Engineer: The target is HxsD, a His-Xaa-Ser system protein from Pseudomonas: MNWPVIMHVCEAAYPLGVVQRAAYSLADTLAIEVSVETGQVKLSIFPSQDQLTLPSARVRPLVMHHLNDFALRNHINRETAGLREVLARAALTGCGLPQ

The starting nanobody, numbered sequentially like the target, is: QVQLQESGGGLVMTGGSLRLSCAVSGRTSSIYSIAWFRQAPGKEREFVSGMIWNVFFKYSADSVKDRFTISRDKTKNTVYLQMNSLKPEDTAVYYCAATSDGDSDNPLSSTSWDYWGQGTQVTVSS

Predicted structure:
């Protein structure tokens, strides 16, 4: 087993908030240390427990899956923020749903 | 409410070490993450190192990653910053910060943090 597994991701595509939420979702399996520099995020990934059954070759796909899931959630949330504000305003100002 | 109190600052020679402490009190069960920031005279407050409160995840600015280590004592609700190989450019007021919000877009920004200590001065002389 080759630990730690090292990954580098672009901060523009995977903001630290996305990395943080992905790491939290994996905490039962993986322990993650991050080095943060402008534009670059380096992940150093360790097993959370002594008897991890996950092969180290599967770590990068697993982490990327979670990173991409939270990056997509983050992107959708940012793209819909203006729409949510417009819909909330409409509901409050006259075309709102009946109570 | 969460209250934060820094201690352990002081004057140290280049190459020396200090350990800062942040005592955390109040509604500590609501904390998502905690971090150290620093502000040198005439500069913006900058991120140093942070961690999630209840799971193993640590993050540091690349400029300090090999010299500074964040840690937590769960039995005392205290967070530490171990600073080794100190340089004059590390001279700053060091702040402990906490947030209950795990959905922040940019944890490196000081505006993403809800609770702040008053700071402790670290001065590194040549």
């Amino acid at each position: 087993m080759n630990w730690p597994v090292i990954m580098h991701v672009c901060e523009a595509a995977y903001p630290l908030g996305v990395v943080q939420r992905a790491a939290y979702s994996l905490a039962d399996t993986l322990a993650i240390e991050v080095s943060v520099e402008t534009g670059q995020v380096k992940l150093s990934i360790f097993p959370s427990q002594d008897q991890l059954t996950l092969p180290s070759a599967r770590v990068r796909p697993l982490v990327m899956h979670h990173l991409n899931d939270f990056a997509l959630r983050n992107h959708i949330n940012r793209e819909t923020a203006g729409l949510r504000e417009v819909l909330a305003r409409a509901a409050l100002t006259g075309c709102g749903l009946p109570q | 409410q969460v209250q934060l109190q820094e201690s352990g600052g002081g004057l140290v020679m280049t190459g020396g070490s200090l350990r800062l402490s942040c005592a955390v009190s109040g509604r500590t069960s609501s904390i998502y993450s905690i971090a150290w920031f620093r502000q040198a005279p005439g500069k913006e407050r900058e991120f140093v190192s942070g961690m999630i409160w209840n799971v193993f995840f640590k993050y540091s600015a690349d400029s300090v990653k090999d010299r500074f280590t964040i840690s937590r004592d769960k039995t005392k609700n205290t967070v530490y910053l171990q600073m080794n190989s100190l340089k004059p450019e590390d001279t700053a007021v060091y702040y402990c910060a906490a947030t209950s919000d795990g959905d922040s877009d940019n944890p490196l920004s000081s505006t993403s943090w809800d609770y702040w200590g008053q700071g402790t001065q670290v001065t590194v002389s040549s």

Analyst: All structures and binding effects here come from computer prediction, not laboratory measurement.

Engineer: The first round makes F56H in the binder's CDR2. What happens?

Analyst: Predicted binding is essentially unchanged, so the starting design remains the parent. Phe56 packs against the target's strand residues Ala31 and Glu33. Histidine keeps the Ala31 contact and hydrogen-bonds to Glu33 and the Ile32 backbone, apparently an even trade of packing for polar bonds.

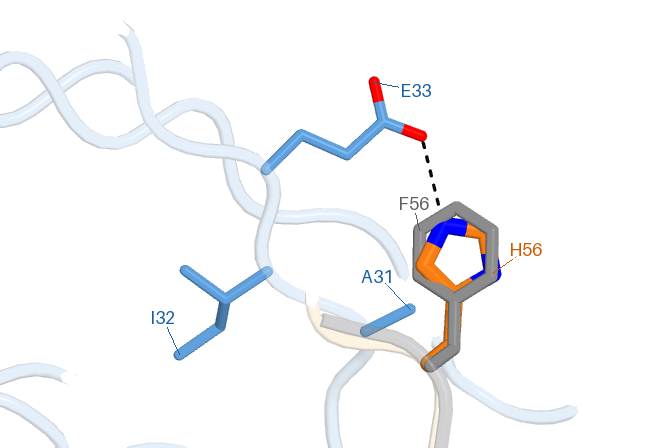
F56H beside target Ala31, Ile32 and Glu33, with the old side chain gray, the new one orange and target residues blue. Throughout, dashed lines are the polar contacts of just the one model drawn; the text follows the consensus of the predictions, so the two can differ.

Engineer: What about G102P, in CDR3?

Analyst: It is predicted to diminish binding, and the parent stays. Gly102 makes a backbone hydrogen bond to the target's helical Arg21. Proline restricts the backbone and lacks an amide hydrogen, which may disturb the loop, but the variant's placement is too uncertain to tell.

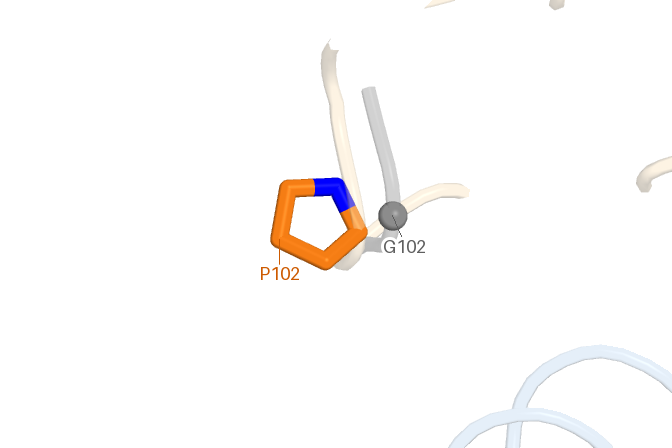
G102P, with no target residue near enough to draw.

Engineer: How do I52L and K58L fare together in CDR2?

Analyst: They are expected to enhance affinity, and both enter the parent. Leu58 keeps lysine's backbone bonds to target Ile32 and Val34 and adds packing on Glu33. Leu52 holds target Tyr24 but lets go of Gln20, which also trades contact with the binder's Tyr32 for its Pro107. Better packing along the strand may help, though neither mutation is isolated.

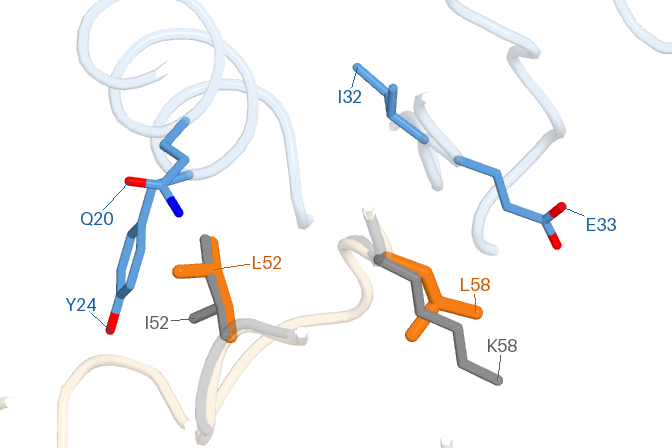
K58L and I52L with target Gln20, Tyr24, Ile32 and Glu33.

Engineer: And F56M with the CDR3 mutation D105H?

Analyst: The predicted effect is negative, so neither is kept. Asp105 has a backbone bond to target Gly17 and a salt bridge to Arg21, whereas histidine only grazes the helix. The binder's Gly102 and Ser104 lose Arg21 too. Met56 gives up packing on target Glu33 while gaining a backbone bond to Ile32. The loosened CDR3 is a plausible cause, but either mutation could contribute.

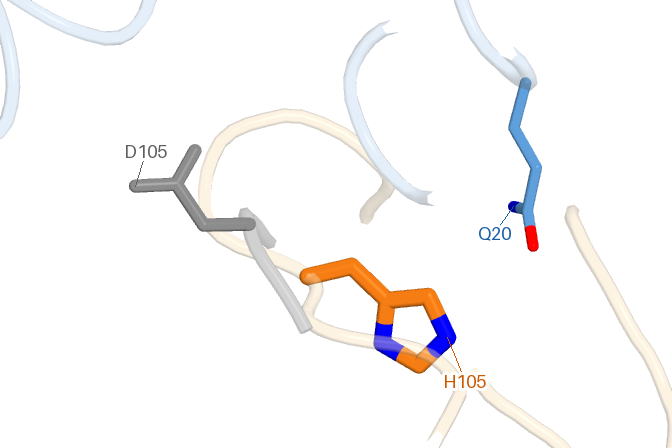
D105H near target Gln20, with the old binder laid onto the new pose.

Engineer: What does Y59P do in CDR2?

Analyst: It is expected to reduce affinity sharply and is dropped. Tyr59 packs on target Leu16 and Val34 and hydrogen-bonds to Gln20. The variant has no reliable pose, but proline removes that ring and probably distorts a segment that pairs with the target's strand.

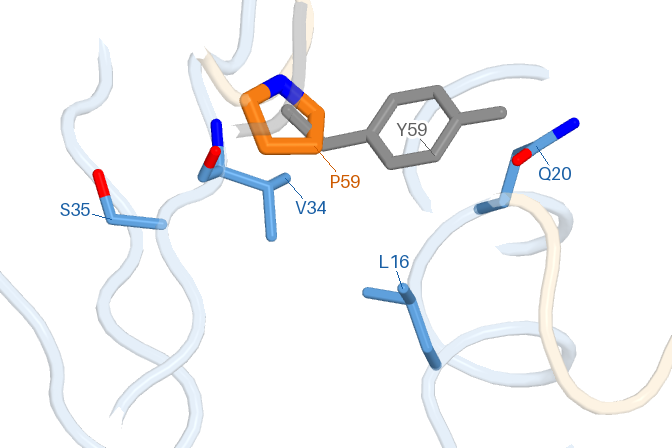
Y59P with target Leu16, Gln20, Val34 and Ser35.

Engineer: Suppose Y32K in CDR1 is combined with D105S.

Analyst: Predicted binding falls steeply, leaving the parent in place. The binder's Tyr32 rests against target Tyr24, which lysine hardly reaches. Ser105 loses aspartate's bonds to target Gly17 and Arg21, and the binder's Ser104 also releases Arg21. A new salt bridge from the binder's Asp103 to that arginine apparently cannot offset weakening both loops.

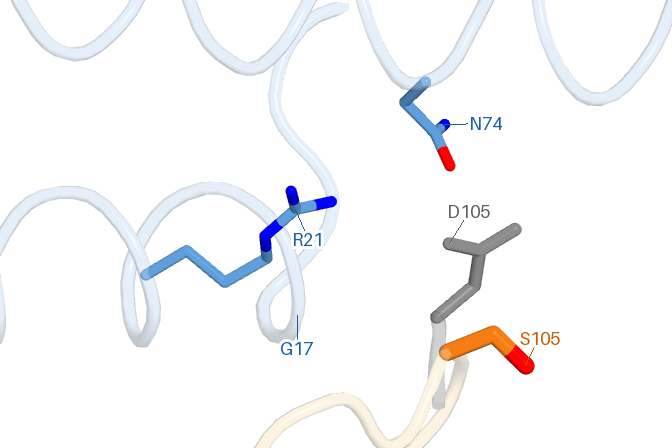
D105S with target Gly17, Arg21 and Asn74.

Engineer: What about F56I alone?

Analyst: That is predicted to diminish binding, so phenylalanine stays. Like methionine, isoleucine touches target Ala31 and bonds to the Ile32 backbone but misses Glu33. Phenylalanine and histidine both engage that glutamate, which suggests the contact matters.

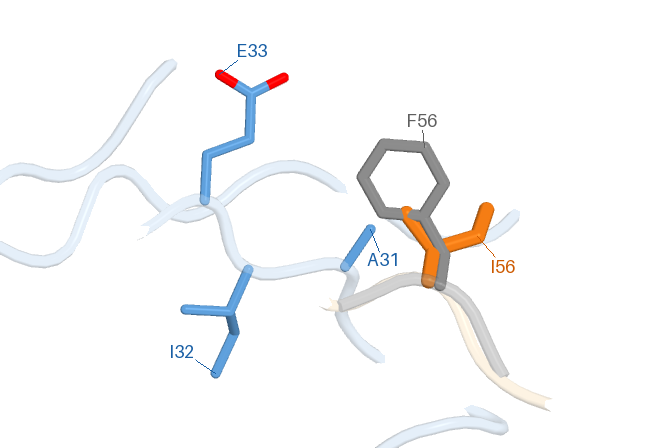
F56I with target Ala31, Ile32 and Glu33.

Engineer: The next round pairs V55N and Y59I in CDR2.

Analyst: The predicted effect is negative, and both are discarded. Asn55 retains valine's contacts with target Tyr24 and Ala27, although it is more polar. Ile59 keeps target Val34 but loses Leu16 and Gln20. Nearby, framework residues Ser60 and Asp62 lose their backbone bonds to target Val36, and Asp62 its bond to Ser35, so the strand pairing seems to fray.

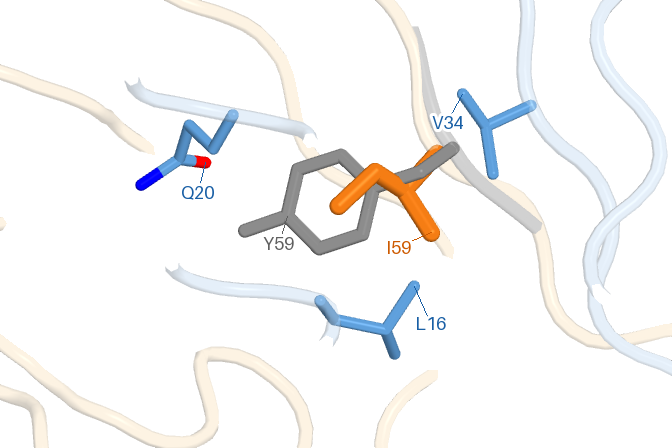
Y59I with target Leu16, Gln20 and Val34.

Engineer: And V55I by itself?

Analyst: It is predicted to boost binding and joins the parent. Isoleucine keeps valine's contacts with target Tyr24 and Ala27 and also reaches Ala23, so the extra carbon probably fills a small hydrophobic gap on the helix. The binder's Phe56 gains a backbone bond to target Ile32, and its Phe57 now touches Leu16.

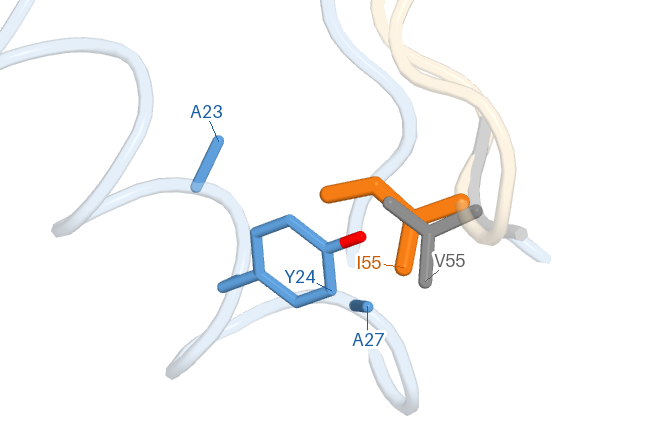
V55I with target Ala23, Tyr24 and Ala27.

Engineer: What happens with I55W at the same position?

Analyst: A large drop in affinity is expected, so isoleucine remains. Tryptophan still lies on target Tyr24 and Ala27 but misses Ala23. The binder's Phe57 loses target Leu16, and Gln20 swaps the binder's Pro107 for Tyr32. The bulky ring probably cannot settle into the gap and shifts its neighbors.

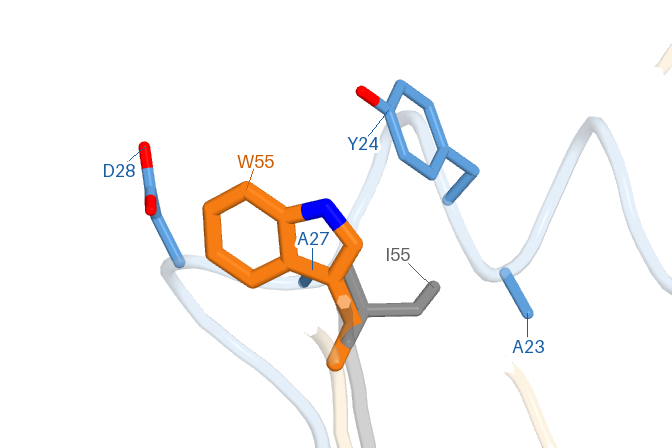
I55W with target Ala23, Tyr24, Ala27 and Asp28.

Engineer: How does S104H fare in CDR3?

Analyst: The predicted effect is strongly negative, and the parent is retained. Ser104 makes a backbone hydrogen bond to target Arg21, while histidine only brushes Arg21 and Gly17. A larger side chain may keep the loop from lying close enough.

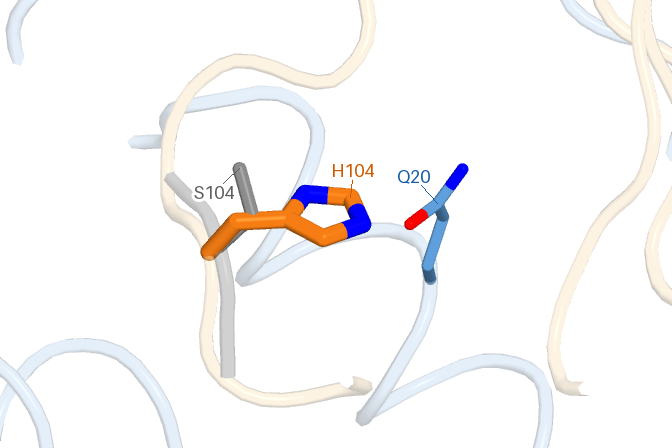
S104H near target Gln20.

Engineer: Now F56H returns, together with D105N.

Analyst: This pair is expected to enhance affinity, and both carry forward. Asn105 keeps the backbone bond to target Gly17 and replaces salt bridges to Arg21 and Arg78 with hydrogen bonds to Arg21 and Asn74, plus packing on Pro15. His56 again hydrogen-bonds to target Glu33. F56H was neutral earlier, which hints that asparagine supplies the gain, but the parent has changed since then.

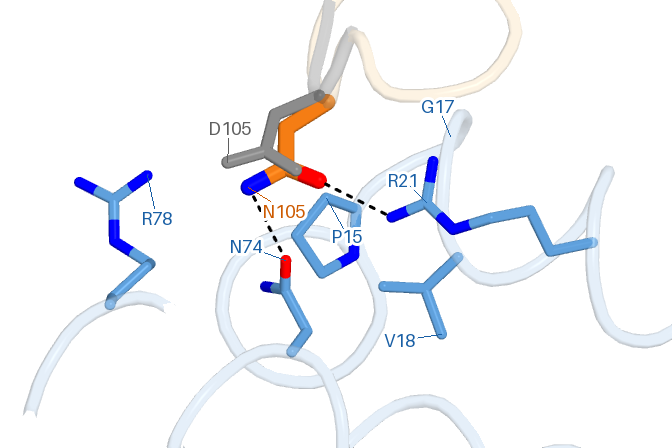
D105N with target Pro15, Gly17, Arg21, Asn74 and Arg78.

Engineer: What about N105Q and L108Y, both in CDR3?

Analyst: They are predicted to diminish binding greatly, so neither stays. Glutamine, one carbon longer, loses asparagine's whole network and merely skims target Arg78. The binder's Gly102 and Ser104 release Arg21, though Asp103 picks it up, and its Tyr59 loses the bond to Gln20. Tyr108 touches target Leu16 and Val36 as leucine does. Added bulk at either position could displace the loop.

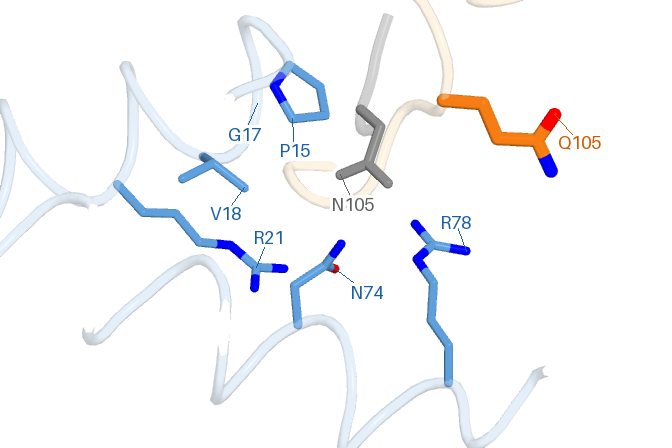
N105Q with target Pro15, Gly17, Arg21, Asn74 and Arg78.

Engineer: And S33D in CDR1 with L108T?

Analyst: The predicted effect is positive, making this the new parent. The binder's Ser33 has no stable contact, whereas Asp33 hydrogen-bonds to target Gln20, whose amide suits a carboxylate partner. The smaller Thr108 stays on target Val36 but leaves Leu16. The added bond may explain the gain, though the mutations are not separated.

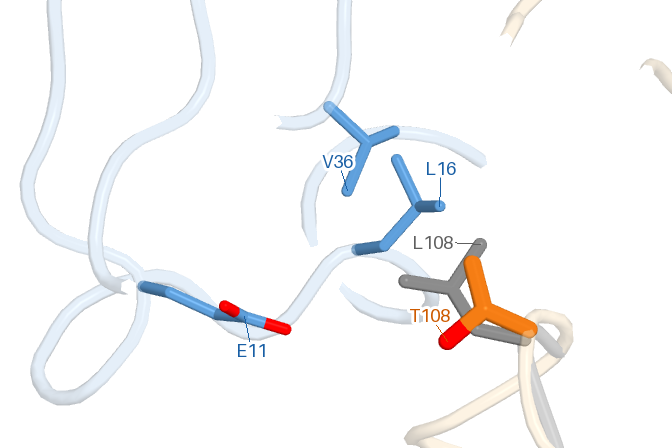
L108T with target Glu11, Leu16 and Val36.

Engineer: What follows from D103G and P107N in CDR3?

Analyst: Affinity is expected to fall substantially, and the parent stands. Residue 103 has only marginal contact with target Arg21 either way. Asn107 keeps proline's packing on target Leu16 and adds a hydrogen bond to Gln20, but the binder's Ser104 loses Arg21 and its Asn105 loses the Gly17 bond. Adding glycine and removing proline both increase flexibility, which may cost the loop its shape.

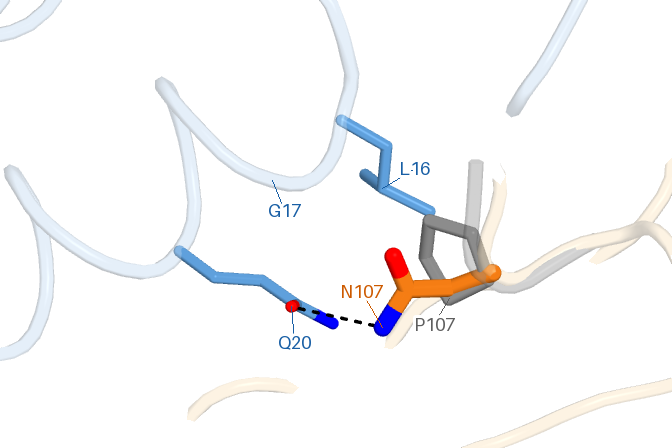
P107N with target Leu16, Gly17 and Gln20.

Engineer: How about Y32L in CDR1 with N54W in CDR2?

Analyst: The pair is predicted to diminish binding severely and is set aside. In the parent, Tyr32 packs on target Tyr24 and Asn54 lies at its fringe. Losing an aromatic partner or crowding that spot could each hurt, but without a dependable pose the contacts cannot say which.

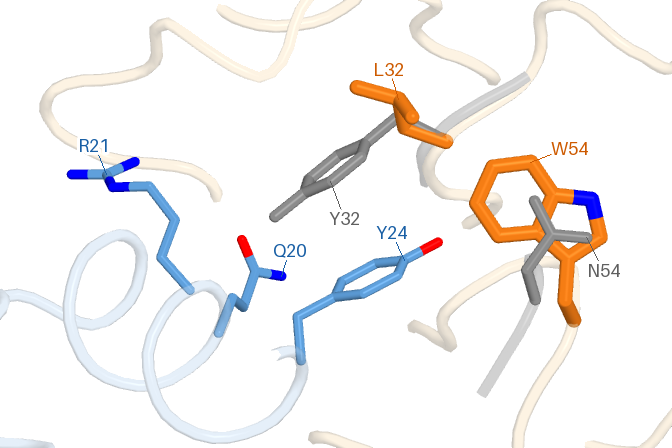
Y32L and N54W near target Gln20, Arg21 and Tyr24, with the variant laid onto the earlier design's pose.

Engineer: What do Y59F and S104G do?

Analyst: Their predicted effect is strongly negative, so the parent is kept. Phe59 preserves the packing on target Leu16 and Val34, and Gly104 preserves the backbone bond to Arg21. Only the hydrogen bond from the binder's Asn105 to Arg21 disappears. The contacts do not explain so large a loss.

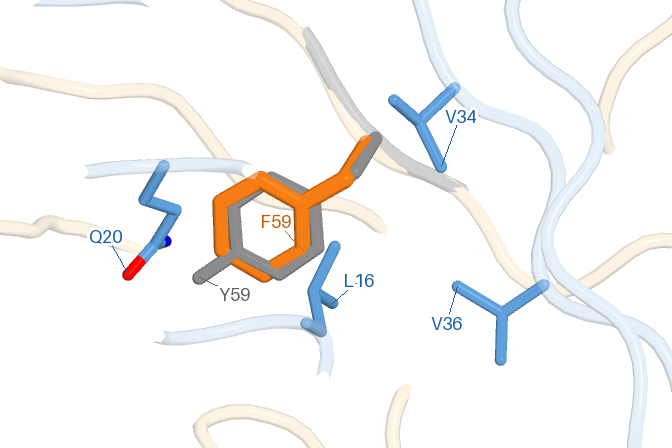
Y59F with target Leu16, Gln20, Val34 and Val36.

Engineer: And I55V with H56F, restoring the original residues?

Analyst: Predicted binding is about level, and the parent keeps Ile55 and His56. Valine loses target Ala23, and the binder's Phe57 loses Leu16. Phe56 packs on target Glu33 instead of hydrogen-bonding to it, and lacks the Ile32 bond. Isoleucine's earlier advantage may therefore depend on its surroundings, or be offset by phenylalanine here.

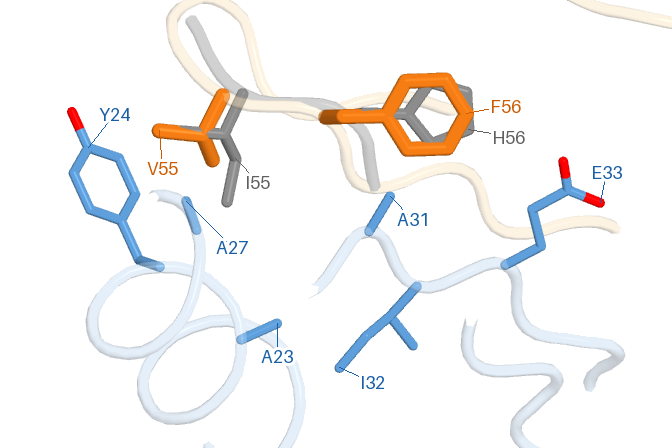
H56F and I55V with target Ala23, Tyr24, Ala27, Ala31, Ile32 and Glu33.

Engineer: Which design comes out best overall?

Analyst: The one carrying S33D, I52L, V55I, F56H, K58L, D105N and L108T. It is predicted to bind far better than the starting nanobody, with a confidently modelled interface. Its sequence is: QVQLQESGGGLVMTGGSLRLSCAVSGRTSSIYDIAWFRQAPGKEREFVSGMLWNIHFLYSADSVKDRFTISRDKTKNTVYLQMNSLKPEDTAVYYCAATSDGDSNNPTSSTSWDYWGQGTQVTVSS

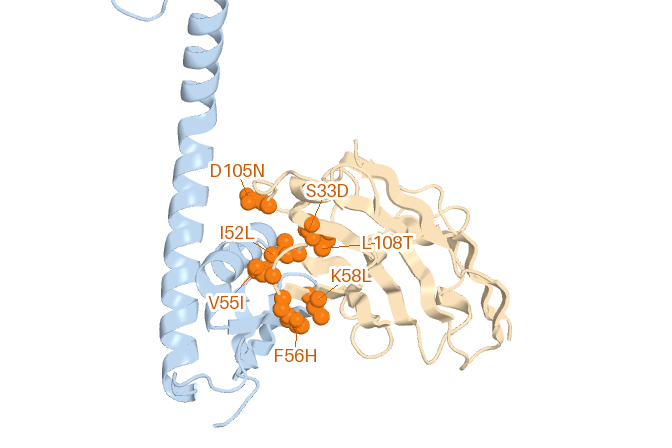
The whole final complex, with the target pale blue, the binder pale orange and side chains that differ from the start as orange spheres.

Engineer: So what does this target want from a binder?

Analyst: The predictions favor backbone pairing with the target's strand at Ile32, Val34 and Val36, supplied by binder residues 56, 58, 60 and 62. Hydrophobic side chains cover the adjacent surface: the binder's Phe57 spans helix and strand, Tyr59 covers target Leu16 and Val34, and Tyr32, Leu52 and a medium-sized branched residue at 55 gather around target Tyr24. Binder position 56 does best with phenylalanine or histidine, which engage target Glu33.

On the polar side, the predictions favor a compact CDR3, with Gly102, Ser104 and Asn105 bonding to target Arg21 and Pro107 resting on Leu16. Asp33 facing target Gln20, Leu58 and Thr108 belong to the best design, though each arrives with another mutation.

They disfavor proline at binder positions 59 and 102, tryptophan at 55, isoleucine at 56 and histidine at 104. Replacing Tyr32 or Pro107, or putting histidine, serine or glutamine at 105, also accompanies predicted losses, though only in paired mutations. A new hydrogen bond or salt bridge does not appear to compensate for loosening CDR3's hold on the target helix.